# Mutating a minibinder against a Pedobacter GIY-YIG domain-containing protein

The target was a GIY-YIG domain-containing protein from Pedobacter.

Target sequence: MMSIKKNLPLRRPLWIKDIKMEEKLNITHENLISNEDFIEFLDKRMLGNIGEGPWKSLTICHGEECFEHYGVTTYQQIRRKFESVKNLAGVYAYFIKNQKTECIYIGVSKNLSERIYQHLLESCNAWGHPRYKEAFKNYRGEVDFYYLPLGDQSKDCDYLRSIVEKILQVKYKPILHSIKL

Starting binder: MKEIYKKHLKKIIKLLEKYNKKREKLKEKIFASDDPKEKNELYDQILDLKNEEDKEVRKIFEEMDEEIEKAKQ

Every structure and effect described here came from computational prediction, and none was confirmed by experiment.

## The helices facing target Y159 and H129

The first mutant of the binder combined E17→V, E24→Y and V57→L. E17 had hydrogen-bonded to target H29 and lain against Y159, V57 had touched target K166, and E24 had no steady partner. The calculation disfavored the set, so the starting binder remained the template. No reliable pose emerged, though valine could not have kept the bond to H29.

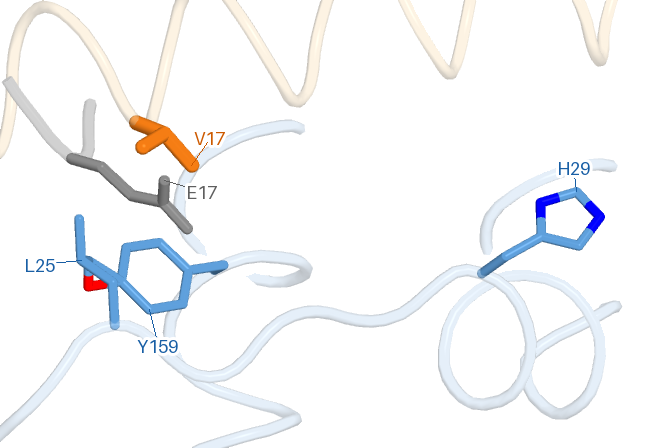
Binder mutation E17→V near target L25, H29 and Y159, with the old side chain in gray, the new one in orange and target residues in blue. In every panel, a dashed line is a polar contact in that particular model; the text goes by what most predictions agree on, which may be fewer bonds.

L9→P and L16→I changed two leucines of the first helix, which had rested on target F38 and L42 and on target Y159 and I163, respectively. The pair was predicted to diminish binding sharply, and the complex could not be modelled with confidence. Proline lacks the backbone NH that a helix needs, making it the likelier culprit.

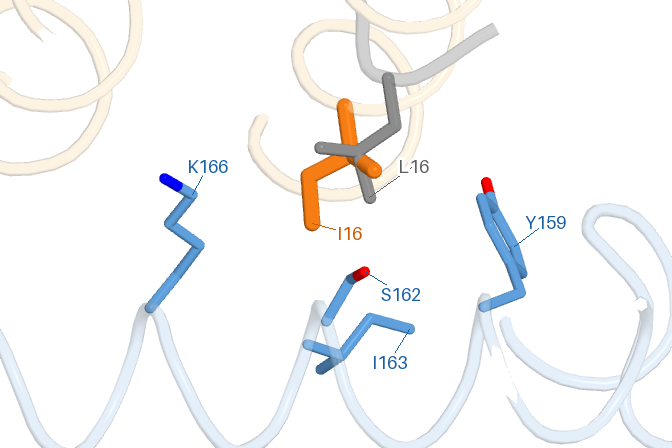
L16→I beside target Y159, S162, I163 and K166.

Next came K27→Y, L47→H and K55→N. K27 had made no lasting contact, L47 had packed against target H129, R131 and Y132, and K55 had touched target I179. This mutant was disfavored and gave no trustworthy pose. A polar histidine may have suited the ring faces around position 47 less well than leucine.

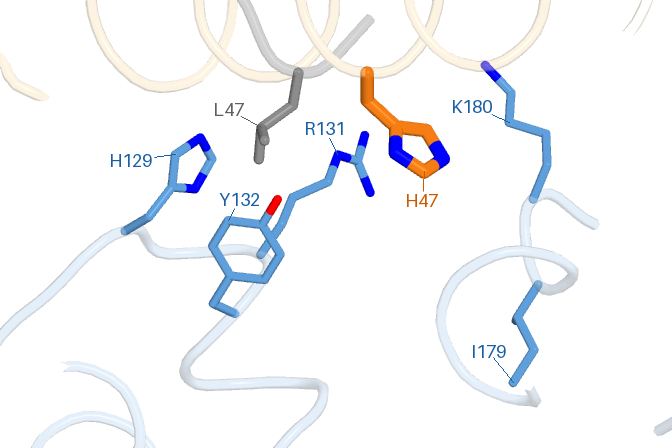
L47→H among target H129, R131, Y132, I179 and K180.

L16→W, E17→A and E24→D altered the leucine on target Y159 and I163, the glutamate bonded to target H29, and the unpartnered E24. Together they were predicted to diminish binding. Tryptophan touched target Y159 and S162 but not I163, alanine reached nothing steadily, and aspartate grazed target K155. Losing the I163 and H29 contacts probably outweighed any gain from the larger ring.

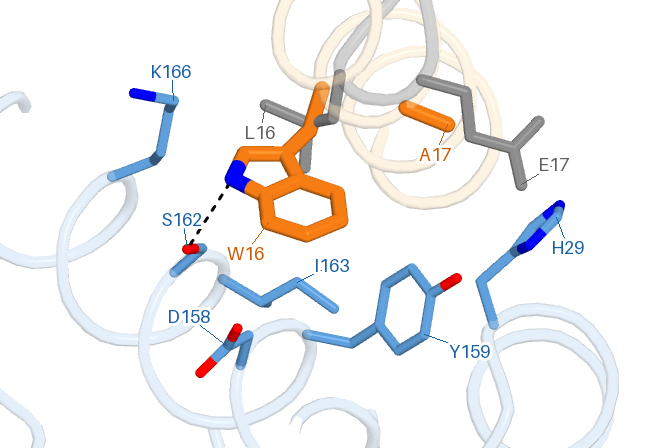
L16→W and E17→A with target H29, Y159, S162 and I163.

On the second helix, N40→Q, L47→I and N51→F were made together. N40 had only brushed target H129, L47 had covered target H129, R131 and Y132, and N51 had skimmed target R131 and K180. The calculation favored this mutant, which became the template. In a shifted pose, Q40 hydrogen-bonded to target W127 and the G128 backbone, I47 kept H129 and Y132, and F51 packed against R131, Y132, L176 and H177. Filling that partly hydrophobic site and reaching the loop may both have helped, although binder D44 lost its salt bridge to target R131.

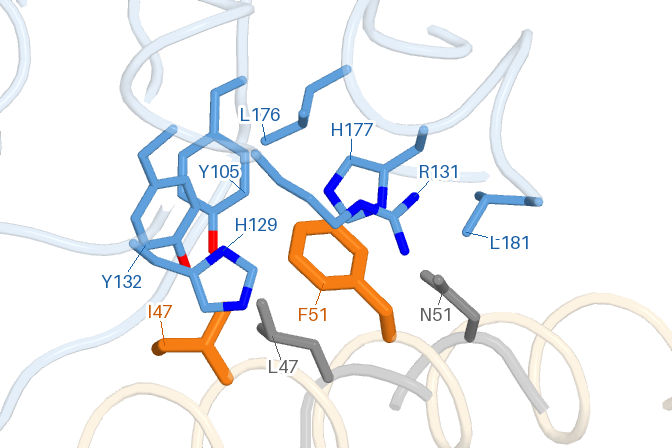
N51→F and L47→I against target H129, R131, Y132, L176 and H177.

## Around target K166 and the W127 loop

E17→F, K50→R and F61→Y replaced a hydrogen-bond partner of target H29, a salt-bridge partner of target E165, and a ring lying on target K166, I167 and V170. Binding was predicted to diminish. F17 packed on target H29, I33 and Y159 without the hydrogen bond, R50 kept the bridge, and Y61 moved to target Q169 and V170. The pose shifted, and binder Y5 and L9 lost hydrophobic contacts, which may explain the decline.

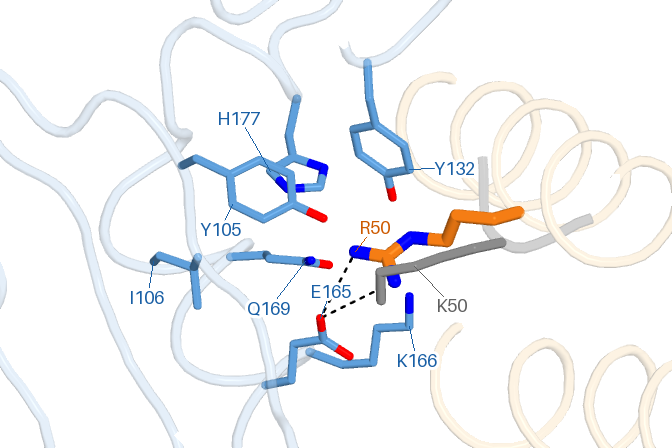
K50→R near target Y105, E165, K166 and Q169.

Another mutant carried N20→K, F51→Q and R58→N. N20 had been at the edge of target Y159, F51 had filled the site by target Y132 and L176, and R58 had touched target V170 and bonded to the H177 backbone. The calculation strongly disfavored it and settled on no dependable pose. Removing the phenyl ring was a plausible cause, though R58's hold was probably lost too.

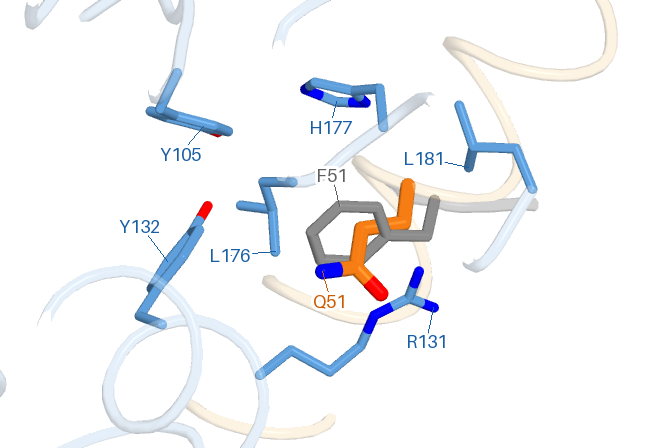
F51→Q laid onto the template's pose, with target R131, Y132, L176 and H177.

E24→G and Y43→Q removed a marginal contact with target K155 and a tyrosine that had bonded to target E122 while lying across W127, G128 and H129. This pair was predicted to diminish binding. Neither new residue held a steady contact. Glutamine apparently could not replace a broad ring on that loop, and glycine may also have loosened the first helix.

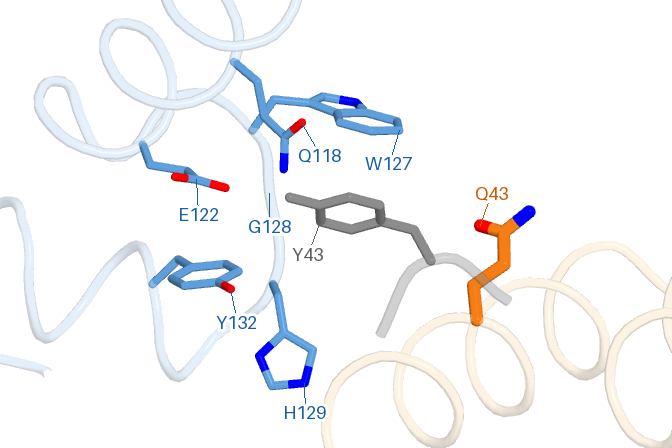
Y43→Q beside target E122, W127, G128 and H129.

With K10→Q, L16→F and E53→F, the binder changed its contacts with target I33, with target Y159 and S162, and with target K166, respectively. The result was heavily disfavored, and its placement on the target was uncertain. Phenylalanine could not reproduce E53's salt bridge to K166, and a second ring may have crowded position 16.

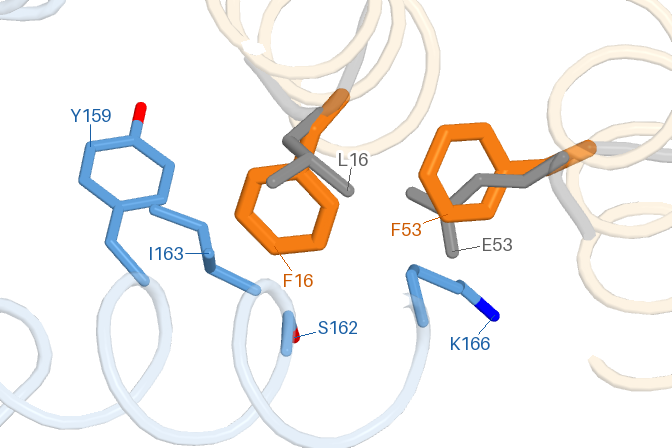
L16→F and E53→F near target Y159, S162, I163 and K166.

## The charged margins and the site beside target Y132

Y5→K was paired with E24→D. Y5 had packed on target I39, L42 and D43 and hydrogen-bonded to D43, while E24 had hardly reached target K155. The pair was predicted to boost binding, and both mutations entered the template. K5 formed a salt bridge with target D43 while still touching I39, and D24 formed one with K155. Complementary charges at both ends of the helix probably helped. E24→D had earlier appeared in a disfavored mutant, so its own share remained unclear.

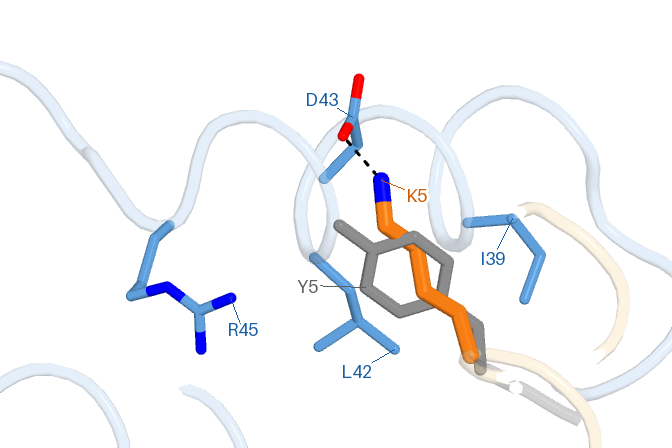
Y5→K facing target I39, L42, D43 and R45.

F51→Y, E53→K and I68→M followed. F51 had sat among target Y105, R131, Y132, L176 and H177, E53 had paired with target K166, and I68 had no regular partner. A steep loss of binding was predicted, with no credible pose. Lysine at 53 would have faced a like charge, and the tyrosine hydroxyl may have been hard to bury, but the effects could not be separated.

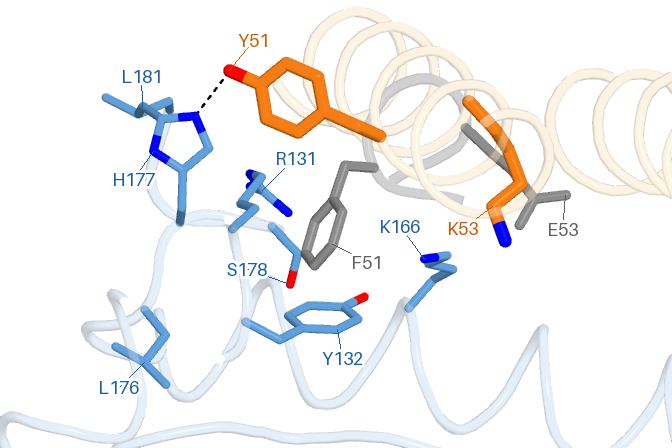
F51→Y and E53→K with target R131, Y132, K166, L176 and H177.

The mutations D44→N, K50→R and K55→E involved an aspartate against target H129, a lysine bridging to target E165 close to K166, and a lysine by then without a steady partner. The calculation favored them, and this mutant took over as template. N44 stayed on H129, R50 lightly touched target Y105, V108, Y132, E165 and K166, and E55 made no stable contact. Binder K6, Q40 and F51 each gained some packing, but the contacts offered no clear explanation.

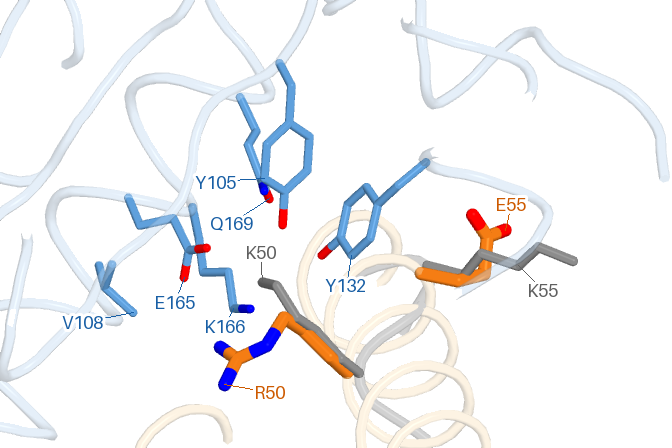
K50→R and K55→E, with target Y105, V108, Y132, E165 and K166.

I12→L and F61→Q changed a residue just within reach of target I163 and the ring on target K166, I167 and V170. They were strongly disfavored. The pose moved: L12 met target V170, Q61 lay against V170 and K173, and binder K6 and K10 came off target I33. As with tyrosine earlier, a more polar residue at 61 had left I167, suggesting that phenylalanine helped seat the binder there.

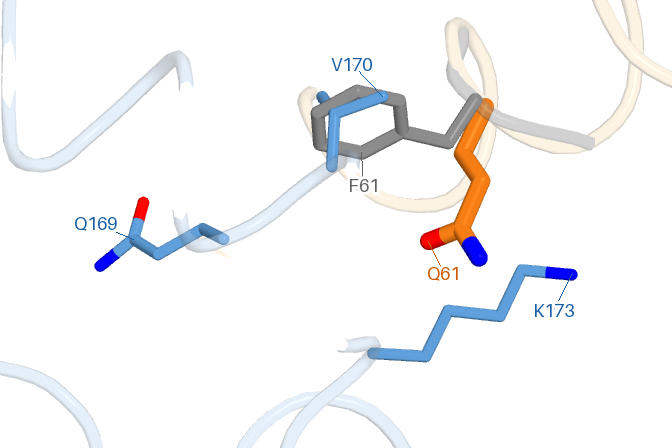
F61→Q near target Q169, V170 and K173, with the old binder laid onto the new pose.

## The contacts from target H29 to H177

K2→L, E17→K and N20→S all fell on the first helix. K2 had formed a salt bridge with target E36, E17 now touched only target Y159, and N20 had glanced off that same ring. The trio was predicted to boost binding and was carried into the template. L2 packed on target E36 and I39, K17 hydrogen-bonded to H29 and lay along H29 and Y159, and S20 bonded to K155. Lysine seemed to offer both a stem for packing and a polar tip, which valine, alanine and phenylalanine could not, although none of these was tested alone.

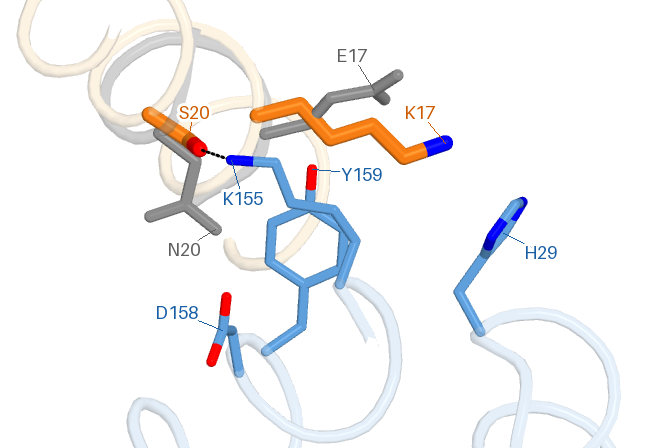
E17→K and N20→S with target H29, K155, D158 and Y159.

I13→V and E53→M altered the isoleucine on target H29 and I33 and the glutamate paired with target K166. The calculation disfavored them by a wide margin. Valine retained only I33, and methionine scarcely met K166. Both looked like conservative changes in size, yet one gave up packing and the other a salt bridge, and either could have mattered.

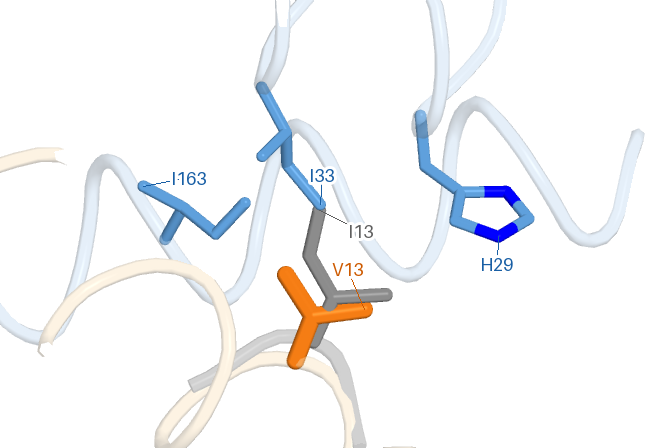
I13→V beside target H29, I33 and I163.

In the mutant K10→W, F51→Q and D54→L, the old residues had touched target I33, the site around target Y132, and target K166, Q169 and H177, respectively. Predicted binding diminished greatly. W10 spread over target H29, E30 and I33, but Q51 only grazed L176 and H177. L54 packed on Q169 and H177 without aspartate's hydrogen bonds to them or its salt bridge to K166. The added surface at 10 apparently could not offset the losses on the second helix.

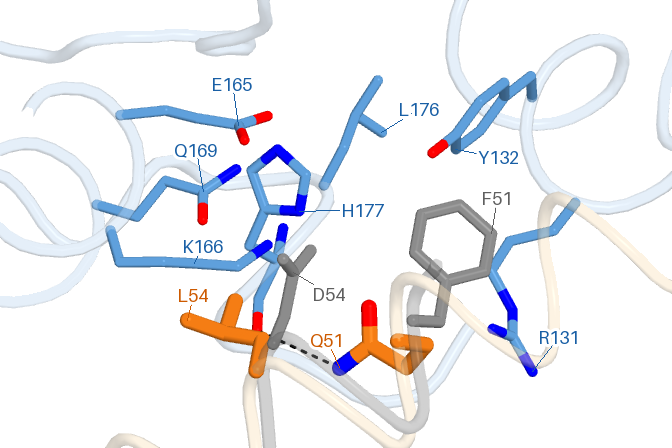
F51→Q and D54→L among target Y132, K166, Q169, L176 and H177.

L9→E, K10→R and L16→M replaced the leucine on target I33, F38 and L42, the lysine on I33, and the leucine on target Y159, S162 and I163. This combination was markedly disfavored. E9 touched only target I39, R10 had no steady partner, and M16 traded Y159 for K166. Binder L2, K5 and K6 all lost I39, as though a charge at the hydrophobic patch had unseated that end of the helix.

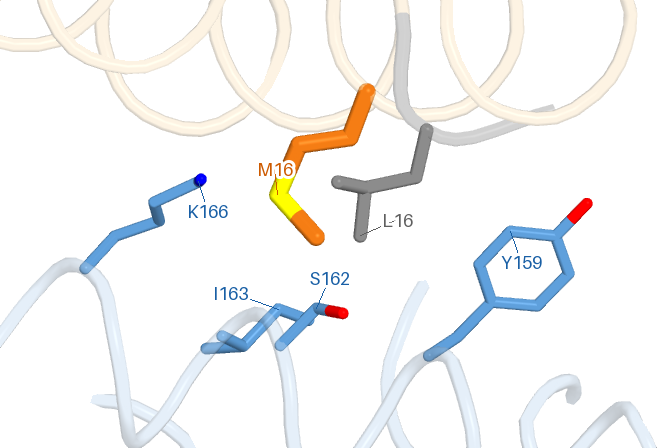
L16→M with target Y159, S162, I163 and K166.

Y43→E, F51→G and F61→L exchanged three aromatic residues. Y43 had covered target W127 to H129 and bonded to R115 and E122, F51 had packed by target Y132 and L176, and F61 had lain on target L42, K166, I167 and V170. The mutant was predicted to diminish binding severely. In an altered pose, E43 bonded to target H129, paired with R131 and touched L181, but G51 contacted nothing steadily and L61 barely reached I167 and V170. The new polar contacts seemed a poor substitute for three packed rings.

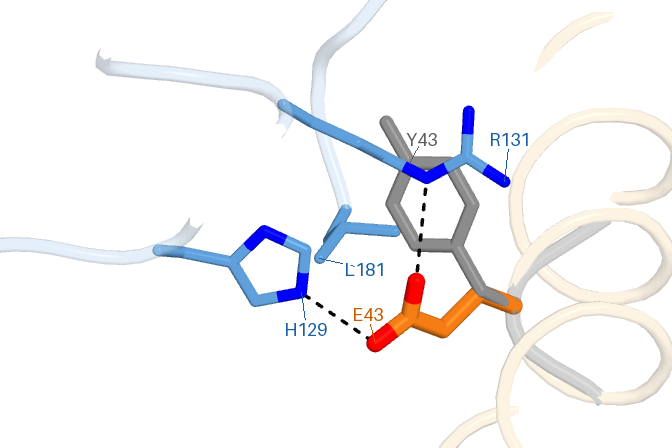
Y43→E near target H129, R131 and L181, with the old binder laid onto the new pose.

## The whole interface

The best design was the template completed by K2→L, E17→K and N20→S. It also carried Y5→K, E24→D, N40→Q, D44→N, L47→I, K50→R, N51→F and K55→E. It was predicted to bind far better than the starting binder, with a confidently modelled interface in which K5 paired with target E40 and R50 with target E165.

Final binder: MLEIKKKHLKKIIKLLKKYSKKRDKLKEKIFASDDPKEKQELYNQIIDLRFEEDEEVRKIFEEMDEEIEKAKQ

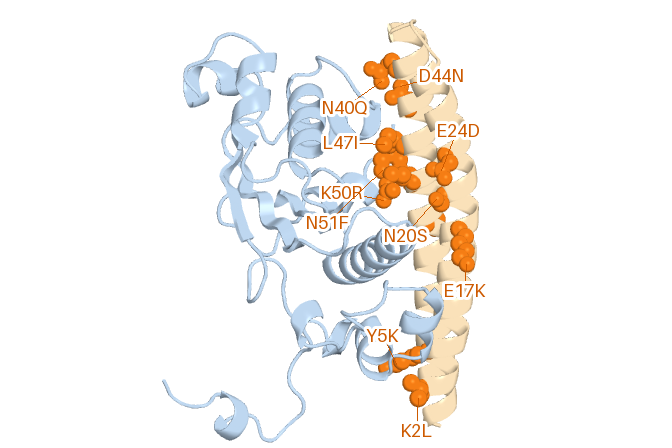
The whole final complex, with the target in pale blue, the binder in pale orange and side chains that differ from the start as orange spheres.

Because mutations always came in groups, the preferences at single positions were inferences. On the first helix, the predictions favored aliphatic side chains: leucine at 9 on target I33, F38 and L42, isoleucine at 13 on H29 and I33, and leucine at 16 on Y159 and I163. Around these, they favored leucine at 2 on target I39, lysine at 5 near the acidic E40 and D43, lysine at 17 against H29, and serine at 20 and aspartate at 24 toward K155.

On the second helix, the predictions favored three aromatic anchors: tyrosine at 43 across the target's W127 loop, phenylalanine at 51 by Y132 and L176, and phenylalanine at 61 on I167 and V170. Glutamine at 40 and isoleucine at 47 added to the hold on the loop, and acidic residues at 53 and 54 matched target K166. The calculation disfavored mutants that put proline or a charge at 9, replaced leucine at 16, shortened 13, removed the negative charge facing K166, or made any aromatic anchor smaller or more polar.